# Designing a minibinder against a Gordonia DUF1269 protein

The target is a DUF1269 domain-containing family protein from Gordonia.

Target sequence: MSHMNSPSVGPVDYLVIEFPDGAVSAGGFAALLERVDAGVVFIVDIEFFRRDDAGVTTVPAHDFGVVDGLDFGDFDGAASDLLDADDLASVADALTPGSVGAVIVYEDLTMAPVVAAFNAAGARLVASGPVSTDDLDAALGDA

Starting binder sequence: PPSGLKGQAMRVIKDLRKYLKILESAEGEDAEYVKKALRYAISELKKGNYAVARTAYLAVKVLEENDSIESKVKALKEYLDYLEQ

Co-folded model of the target and the binder:
């Protein structure tokens, strides 16, 4: 399949955050927004979910109201509807019933200049993704 | 100065306005189409509809990486067509 030339951007990754009590907390989101303000991440998508016994249901961020001075309605505009049915099943598998989940999709802006330098030399970023610490420990250990 | 997701959006808007000014003299059907798309993105971001922020940010990168007005219009048109698939 033919693709347009992609611009030079940093790797895009995601976090799935569980709130086991079914109640969001503000501290992690405040820290996330501080990283945005510092220019180290670009937020692509933030979506919230309730986990019941059968799966997950998307929840508008404003339903959580104001928590420790953070108005979760400020996140309503960041919902980009990027998750398909397979993604939602994976989110459900990561969450315990009764919990709330948040999926945060972001670009690592600190790596964008690195990708740009490789692209300027005619190279391309062709894949990125997580490496489990167990896999990394095995690869780098003294075994 | 704005912070958080609003601050992120305002920085994208600043860049979109920069390229609208650079493309001001561009003429033709494709030029008008891409300028309209940039104005639409600015309008949505100003309303707090940050779902377009990523695509607008990538549009800015396409414009930045193409030097001439002609190549900016061509590359952005191709990007916008790709999004419609």
């Amino acid at each position: 399949m033919s693709h347009m030339n992609s611009p030079s951007v940093g790797p895009v990754d995601y976090l799935v955050i569980e709130f086991p009590d079914g109640a969001v907390s503000a501290g992690g989101f405040a820290a996330l927004l501080e990283r945005v303000d510092a220019g180290v991440v670009f937020i692509v998508d933030i979506e919230f979910f309730r986990r019941d016994d059968a799966g997950v249901t998307t929840v508008p961020a404003h339903d959580f109201g104001v928590v420790d001075g953070l108005d979760f309605g400020d996140f309503d505009g960041a919902a980009s509807d990027l998750l398909d049915a397979d993604d939602l099943a994976s989110v459900a598998d990561a969450l315990t019933p009764g919990s709330v989940g948040a999926v945060i999709v972001y670009e690592d802006l600190t790596m964008a200049p690195v990708v740009a330098a490789f692209n300027a030399a005619g190279a391309r970023l062709v894949a990125s993704g997580p490496v489990s610490t167990d896999d990394l420990d095995a690869a780098l250990g003294d075994a | 100065p704005p912070s958080g997701l609003k601050g992120q959006a305002m920085r994208v808007i600043k860049d979109l306005r920069k390229y609208l000014k650079i493309l001001e003299s561009a003429e033709g059907e494709d030029a008008e189409y891409v300028k309209k798309a940039l104005r639409y993105a600015i309008s949505e971001l100003k309303k707090g509809n940050y779902a377009v922020a990523r695509t607008a940010y990538l549009a800015v990168k396409v414009l930045e990486e193409n030097d001439s007005i002609e190549s900016k219009v061509k590359a952005l048109k191709e990007y916008l067509d790709y999004l419609e698939q």

Every structure and outcome described here is a computed prediction, and none comes from an experiment.

## 1. R54A/E65V

Both swaps remove a charge from helix 3 of the starting binder, our initial baseline. Arg54 lies against the target's Phe42 and Val44 and forms a salt bridge with Glu107, while Glu65 touches target Pro7 and hydrogen-bonds to Ser8.

The mutant's predicted grip on the target loosens, so we keep the baseline. It cannot be placed reliably on the target, but alanine and valine lack the groups that made those polar bonds, and either loss could be responsible.

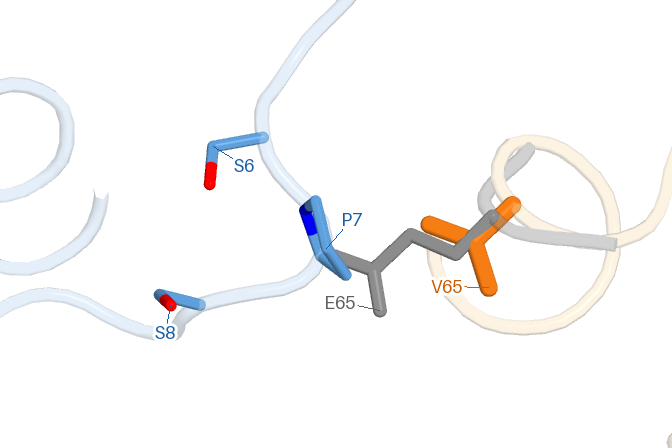
The E65V swap beside target Ser6, Pro7 and Ser8, with the old side chain gray, the new one orange and target residues blue. Only one of the repeated predictions is pictured each time, with dashes for its possible hydrogen bonds; the text follows the consensus of the predictions, so the two can differ.

## 2. A51K/A53Q

Two small helix 3 residues grow longer. Ala51 shares a backbone hydrogen bond with target Gly77 and touches Ser80, and Ala53 rests against target Phe42.

Computed affinity stays about level, and neither swap is kept. Lys51 trades the old contacts for a salt bridge with target Asp81, while Gln53 still meets Phe42. Both sites seem to have room for a flexible polar side chain.

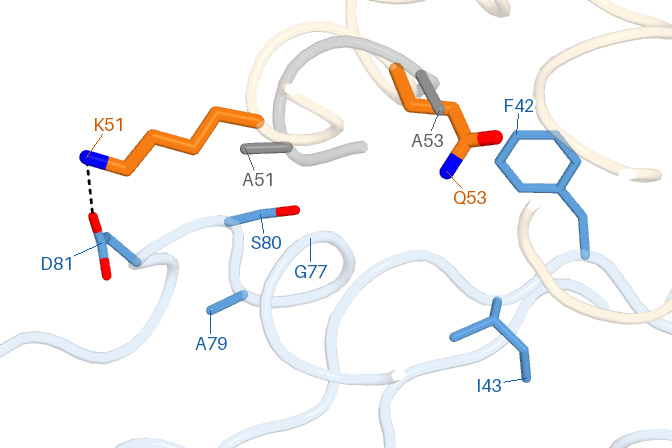
A51K/A53Q with target Phe42, Gly77, Ser80 and Asp81.

## 3. Y40E/A59L

Neither Tyr40 in binder helix 2 nor Ala59 in helix 3 makes lasting contact with the target.

The pair is predicted to strengthen binding and joins the baseline. The new residues also stay off the target. Elsewhere, binder Tyr79 reaches target Pro7, Gln8 stops leaning on target Ile43, and hydrogen bonds from Tyr50 to target Gly77 and Tyr57 to target Glu107 disappear. These contacts don't explain the gain, which may come from within the binder's fold.

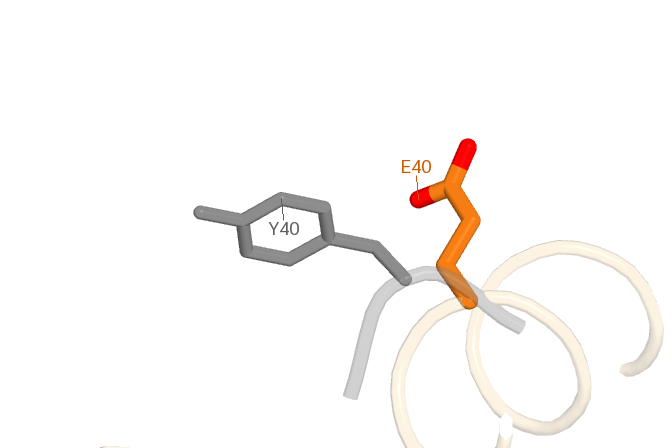
Y40E, with no target residue near enough to draw.

## 4. L5E/V12I/E78M

In binder helix 1, Leu5 nestles among the target's Leu33, Ile43 and Phe75, and Val12 touches target Phe42. Glu78, in helix 4, only grazes target Ser2.

The modelled grip loosens greatly, and the baseline stands. No dependable bound arrangement emerges. My first suspect is Glu5, since burying a carboxylate among hydrophobic side chains is costly, although the other swaps could contribute.

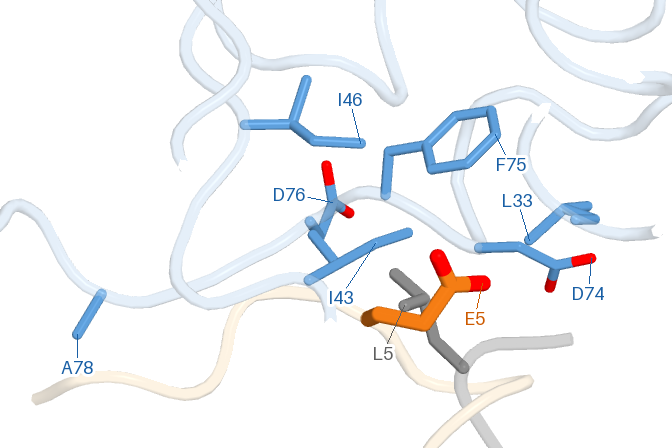
L5E amid target Leu33, Ile43, Ile46 and Phe75.

## 5. T55K/Y57R/K77R

Tyr57, in binder helix 3, lies against target Phe42. Thr55 in the same helix and Lys77 in helix 4 have no regular partner on the target.

Predicted affinity rises, and all three swaps carry forward. Arg57 keeps the Phe42 contact and forms a salt bridge with target Glu107. Binder Gln8, Tyr50 and Ala51 recover contacts with target Ile43, Gly77 and Ser80, respectively, while Arg54 eases away from Phe42 and Glu107. Arginine plausibly suits an aromatic ring beside an acid, offering a hydrocarbon stem and a positive tip, but its share of the gain isn't isolated.

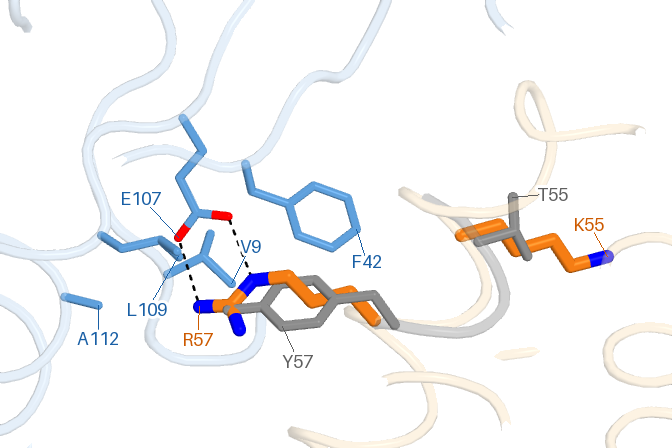
T55K/Y57R with target Val9, Phe42, Glu107 and Leu109.

## 6. Y50A/R54I/R57I

Three helix 3 residues become aliphatic. Tyr50 touches target Gly77 and bonds to it backbone to backbone, Arg54 meets target Val44, and Arg57 spans target Phe42 and Glu107.

The calculation predicts much weaker binding, so the swaps are dropped. There is no trustworthy complex to inspect. Isoleucine cannot replace the salt bridge, and stripping two positive charges from a face that meets an acidic target probably hurts.

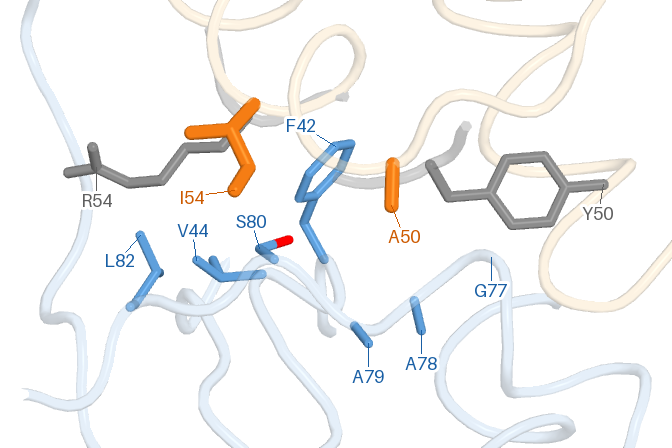
Y50A/R54I with target Phe42, Val44, Gly77 and Ser80.

## 7. S3A/Y50T

Ser3, in the binder's N-terminal loop, brushes target Asp37. Tyr50 holds the start of helix 3 against target Gly77.

The computed grip slackens sharply, leaving the baseline in place. Yet Ala3 still brushes Asp37, and Thr50 keeps the Gly77 contacts and adds a hydrogen bond to the backbone of target Ala78. Binder Tyr79 also reaches target Asn5. The contacts don't account for the loss, though the missing tyrosine ring may matter.

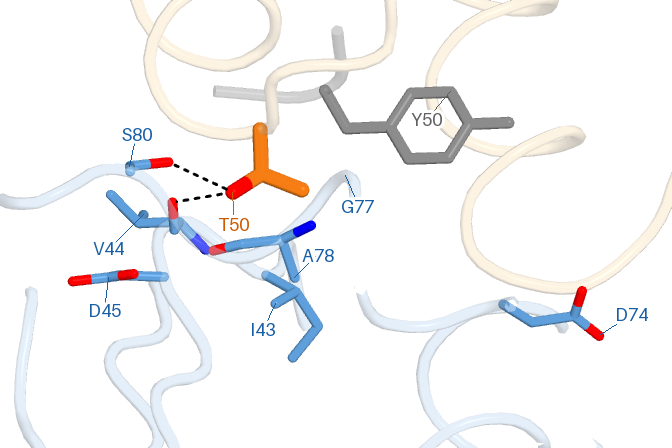
Y50T near target Asp74, Gly77 and Ala78.

## 8. R54K/L58I

Both helix 3 swaps preserve chemical character. Arg54 touches target Val44, and Leu58 covers target Pro7 and Val9.

Expected affinity falls far below the baseline, which we retain. Lys54 still meets Val44, but Ile58 reaches only Pro7, and binder Tyr79 loses that proline. Isoleucine branches closer to the backbone and may fit this target loop less well, though the lysine could share the blame.

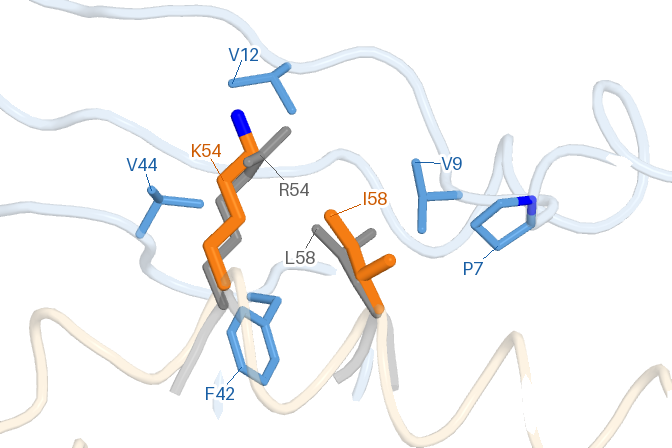
R54K/L58I with target Pro7, Val9, Phe42 and Val44.

## 9. S3T/N49L/Y50R

The binder's loop residues Ser3 and Asn49 make glancing contact with target Asp37 and Gly77, respectively. Tyr50 has its backbone bond to that glycine.

These swaps are predicted to weaken binding greatly and are set aside. Thr3 settles against Asp37, Leu49 has no stable partner, and Arg50 leaves Gly77 to bond with the backbone of target Asp74 and Asp76. Binder Gln8, Ala51 and Arg57 each lose some packing, suggesting that the binder sits less snugly overall.

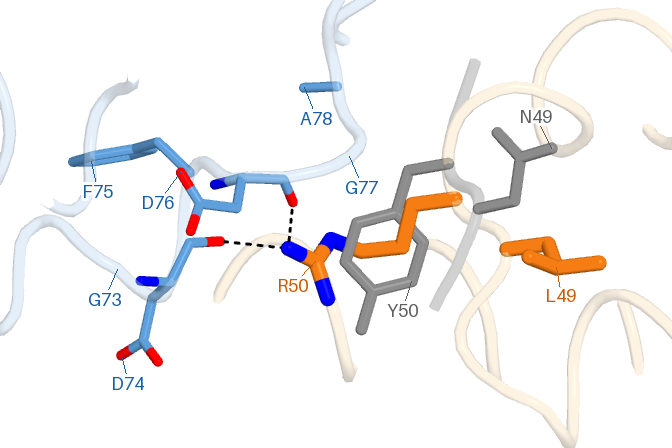
N49L/Y50R beside target Asp74, Asp76 and Gly77.

## 10. S3K/R57D

Binder Ser3, at the fringe of target Asp37, gains a positive charge. Arg57, the partner of target Phe42 and Glu107, turns negative.

The predicted grip loosens, and the baseline is unchanged. Lys3 contacts Asp37, while Asp57 keeps Phe42 but sits close to Glu107, where repulsion is a likely cost. Binder Leu58 loses target Val9. Arg54 moves back against Phe42 and Glu107, which might cushion the damage.

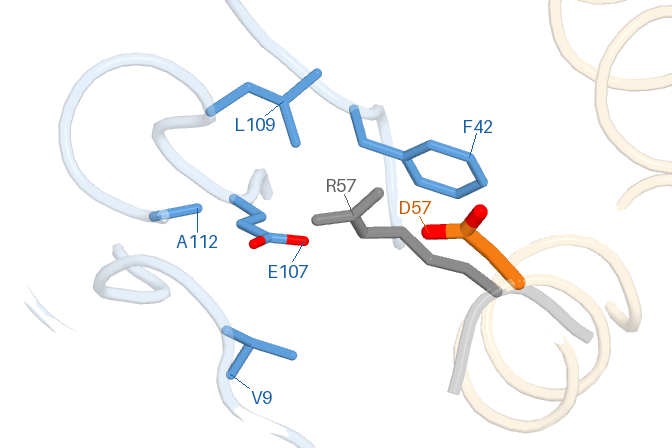
R57D with target Val9, Phe42 and Glu107.

## 11. A51Q/R57V

In helix 3, Ala51 contacts target Gly77 and Ser80, and Arg57 lies along target Phe42 to reach Glu107.

Modelled affinity falls steeply, so neither swap survives. Gln51 preserves the alanine's contacts, whereas Val57 retains only Phe42. The missing salt bridge is the simplest explanation, especially as position 51 has already tolerated a long lysine.

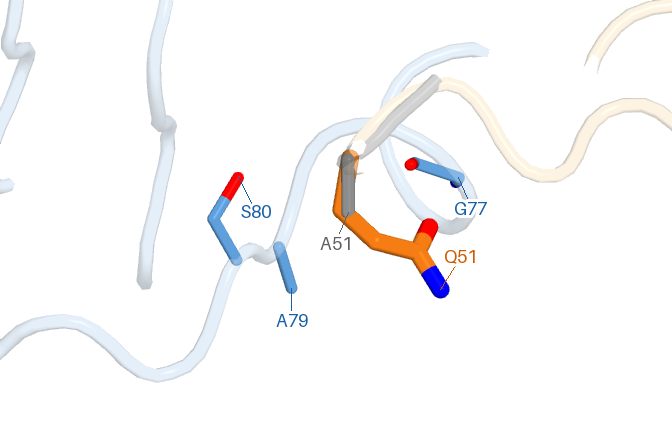
A51Q beside target Gly77, Ala79 and Ser80.

## 12. R57L/D67K

Leucine replaces the binder arginine that meets target Phe42 and Glu107. Asp67 sits in a binder loop with no consistent target contact.

Binding is predicted to weaken substantially, and we stay with the baseline. Leu57 keeps Phe42, Lys67 stays off the target, and Leu58 loses target Val9. Binder Lys61 now forms a salt bridge with Glu107, but pairing that acid from a turn farther along the helix apparently isn't enough.

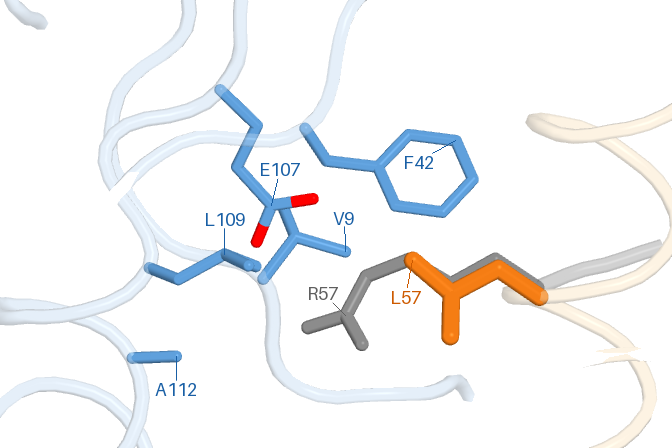
R57L with target Val9, Phe42, Glu107 and Leu109.

## 13. A53L/L58R

Both side chains get larger in this helix 3 pair. Ala53 sits against target Phe42, and Leu58 against target Pro7 and Val9.

The computed grip becomes far looser, and the mutant is discarded. Its position on the target is uncertain. Arg58 would bring charge into a nonpolar contact, and the branched Leu53 might crowd Phe42, although the earlier tolerance of Gln53 argues against size alone.

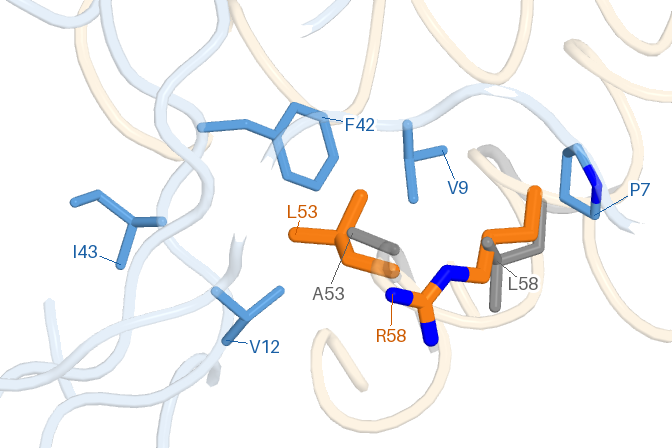
A53L/L58R with target Pro7, Val9 and Phe42.

## 14. R54I/R57Y

Binder Arg54, next to target Val44, becomes isoleucine. Arg57, on target Phe42 and Glu107, reverts to tyrosine.

Predicted affinity drops a long way, so the baseline holds. Ile54 keeps Val44, and Tyr57 touches both its partners, with a hydrogen bond replacing the salt bridge. Nearby, Tyr50 loses its bond to target Gly77, Ala51 leaves target Ser80, and Ala53 leaves Phe42. With neither arginine present, this end of helix 3 seems to seat poorly.

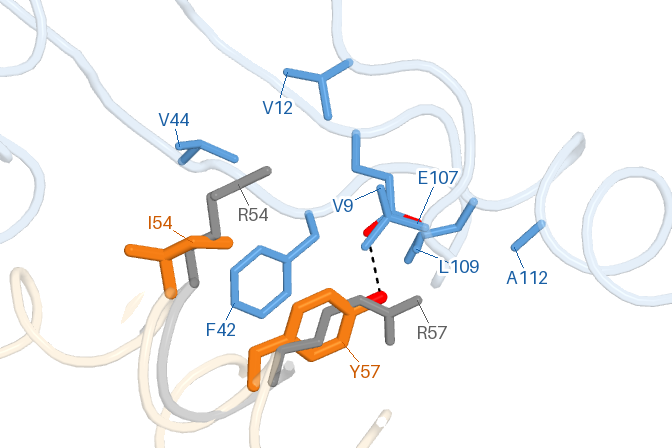
R54I/R57Y with target Phe42, Val44 and Glu107.

## 15. Y50F/A51E/E78D

Binder Tyr50 and Ala51 both make backbone hydrogen bonds to target Gly77, and Ala51 also touches target Ser80. Glu78 in helix 4 has no lasting target contact.

The prediction is for much weaker binding, and nothing carries forward. Phe50 still touches Gly77 and Glu51 still touches Ser80, but both backbone bonds are gone. Glutamate may be unwelcome near target Asp81, which Lys51 reached earlier, and the lost tyrosine hydroxyl could also count.

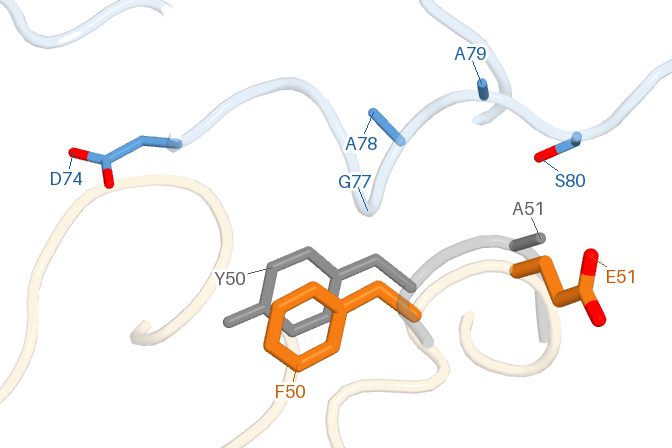
Y50F/A51E near target Asp74, Gly77 and Ser80.

## 16. K36S/K46E

These two lysines lie in binder helix 2, and neither engages the target steadily.

The modelled grip neither tightens nor loosens appreciably, so the baseline keeps its lysines. Ser36 and Glu46 also stay clear of the interface. The binder becomes more negative at no evident cost, which suggests that the placement of charge matters more than the total.

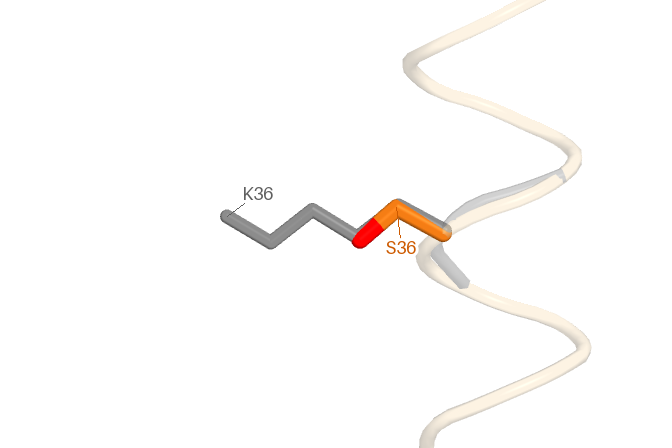
K36S, with no target residue within drawing range.

## 17. A53S/R57F/K61A

Along binder helix 3, Ala53 and Arg57 share target Phe42, Arg57 pairs with target Glu107, and Lys61 touches target Pro7.

Computed affinity falls heavily, and the baseline remains. No convincing binding mode is found. The mutant removes both Arg57 and the lysine that can pair with Glu107 in its absence, so poorer charge matching is a reasonable guess.

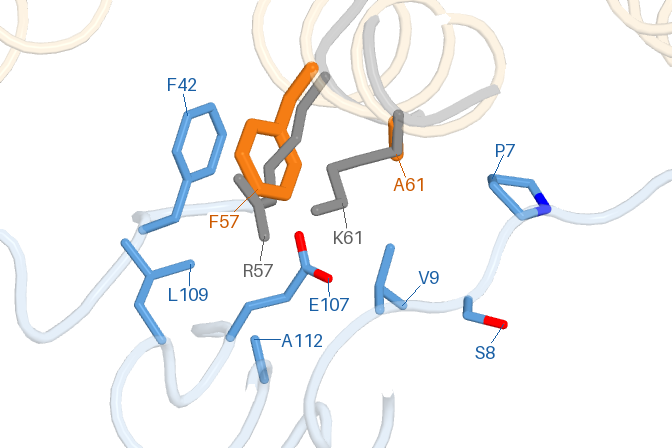
R57F/K61A with target Pro7, Phe42 and Glu107.

## 18. M10Q/L76A

Met10 in binder helix 1 and Leu76 in helix 4 are hydrophobic residues without persistent target contacts.

Together the swaps are predicted to strengthen binding, and this mutant becomes the baseline. Neither Gln10 nor Ala76 engages the target, while Arg57 loses its packing against target Glu107, keeping the salt bridge, and Glu65 leaves target Pro7. The interface offers no explanation, though the helices may settle differently against one another.

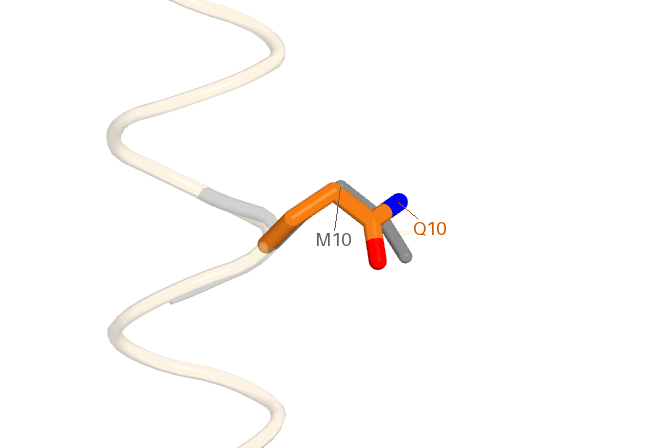
M10Q, with no target residue close enough to show.

## 19. S3N/L5F

Binder Ser3 skims target Asp37, and Leu5 occupies the hydrophobic patch formed by target Leu33, Ile43 and Phe75.

The predicted grip loosens drastically, and both swaps are rejected. Asn3 remains peripheral. Phe5 keeps Ile43 and Phe75 and reaches target Ile46 and Ala78, but gives up Leu33, and binder Gln8 loses its packing against Ile43. The ring may be the wrong shape for this patch, nudging helix 1 out of place.

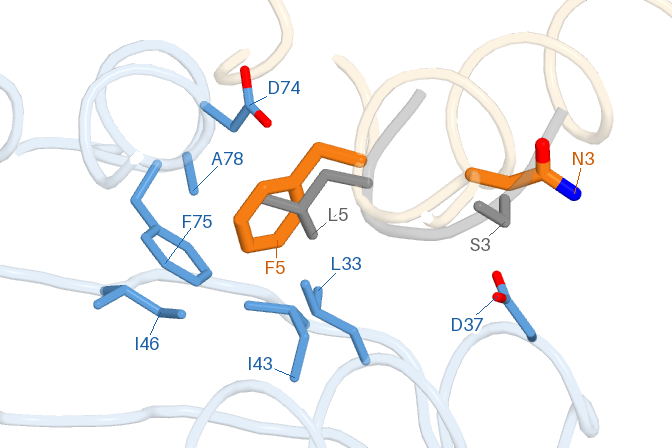
S3N/L5F with target Leu33, Asp37, Ile43, Ile46 and Phe75.

## The final design and what the target wants

The best design is mutant 18, which carries M10Q/Y40E/T55K/Y57R/A59L/L76A/K77R. It is predicted to bind far better than the starting binder, with a confidently modelled interface.

Final sequence: PPSGLKGQAQRVIKDLRKYLKILESAEGEDAEYVKKALREAISELKKGNYAVARKARLLVKVLEENDSIESKVKAAREYLDYLEQ

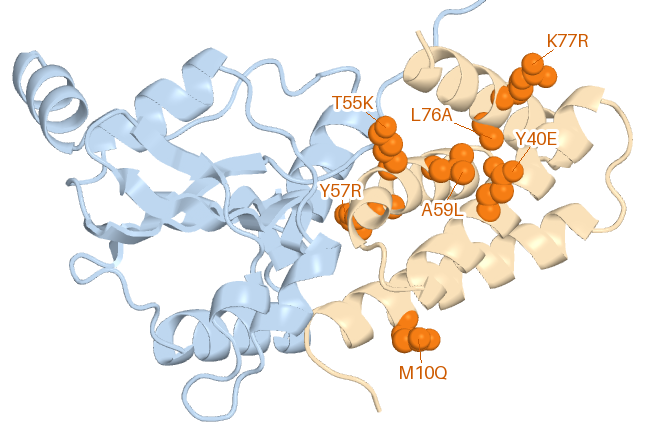
The final complex, with the target pale blue, the binder pale orange and side chains that differ from the start as orange spheres.

The predictions favor a binder that surrounds target Phe42 with helices 1 and 3, using Gln8, Val12, Ala53 and Arg57. They favor leucine at binder position 5, against target Leu33, Ile43 and Phe75, and at 58, against target Pro7 and Val9. Binder Val62 and Tyr79 extend the nonpolar contact to target Pro7 and Met4. Hydrogen bonds run from binder Gly4, Gln8, Arg11 and Glu65 to target Asp37, Ile43, Val36 and Ser8, respectively.

They also favor arginine at binder positions 54 and 57, both paired with target Glu107 in the final model, and tyrosine at 50, whose backbone joins that of Ala51 in bonding to target Gly77. Alanine suffices at 51 and 53, though lysine and glutamine there are tolerated together.

The changes to avoid, on these predictions, are charge or an aromatic ring at binder position 5, isoleucine or arginine at 58, an acid at 51, and replacing Tyr50 or either interface arginine. Every mutant combines swaps, so these preferences remain inferences. Of the retained swaps, only Y57R contacts the target steadily, which suggests that the residues supporting the binding face also deserve attention.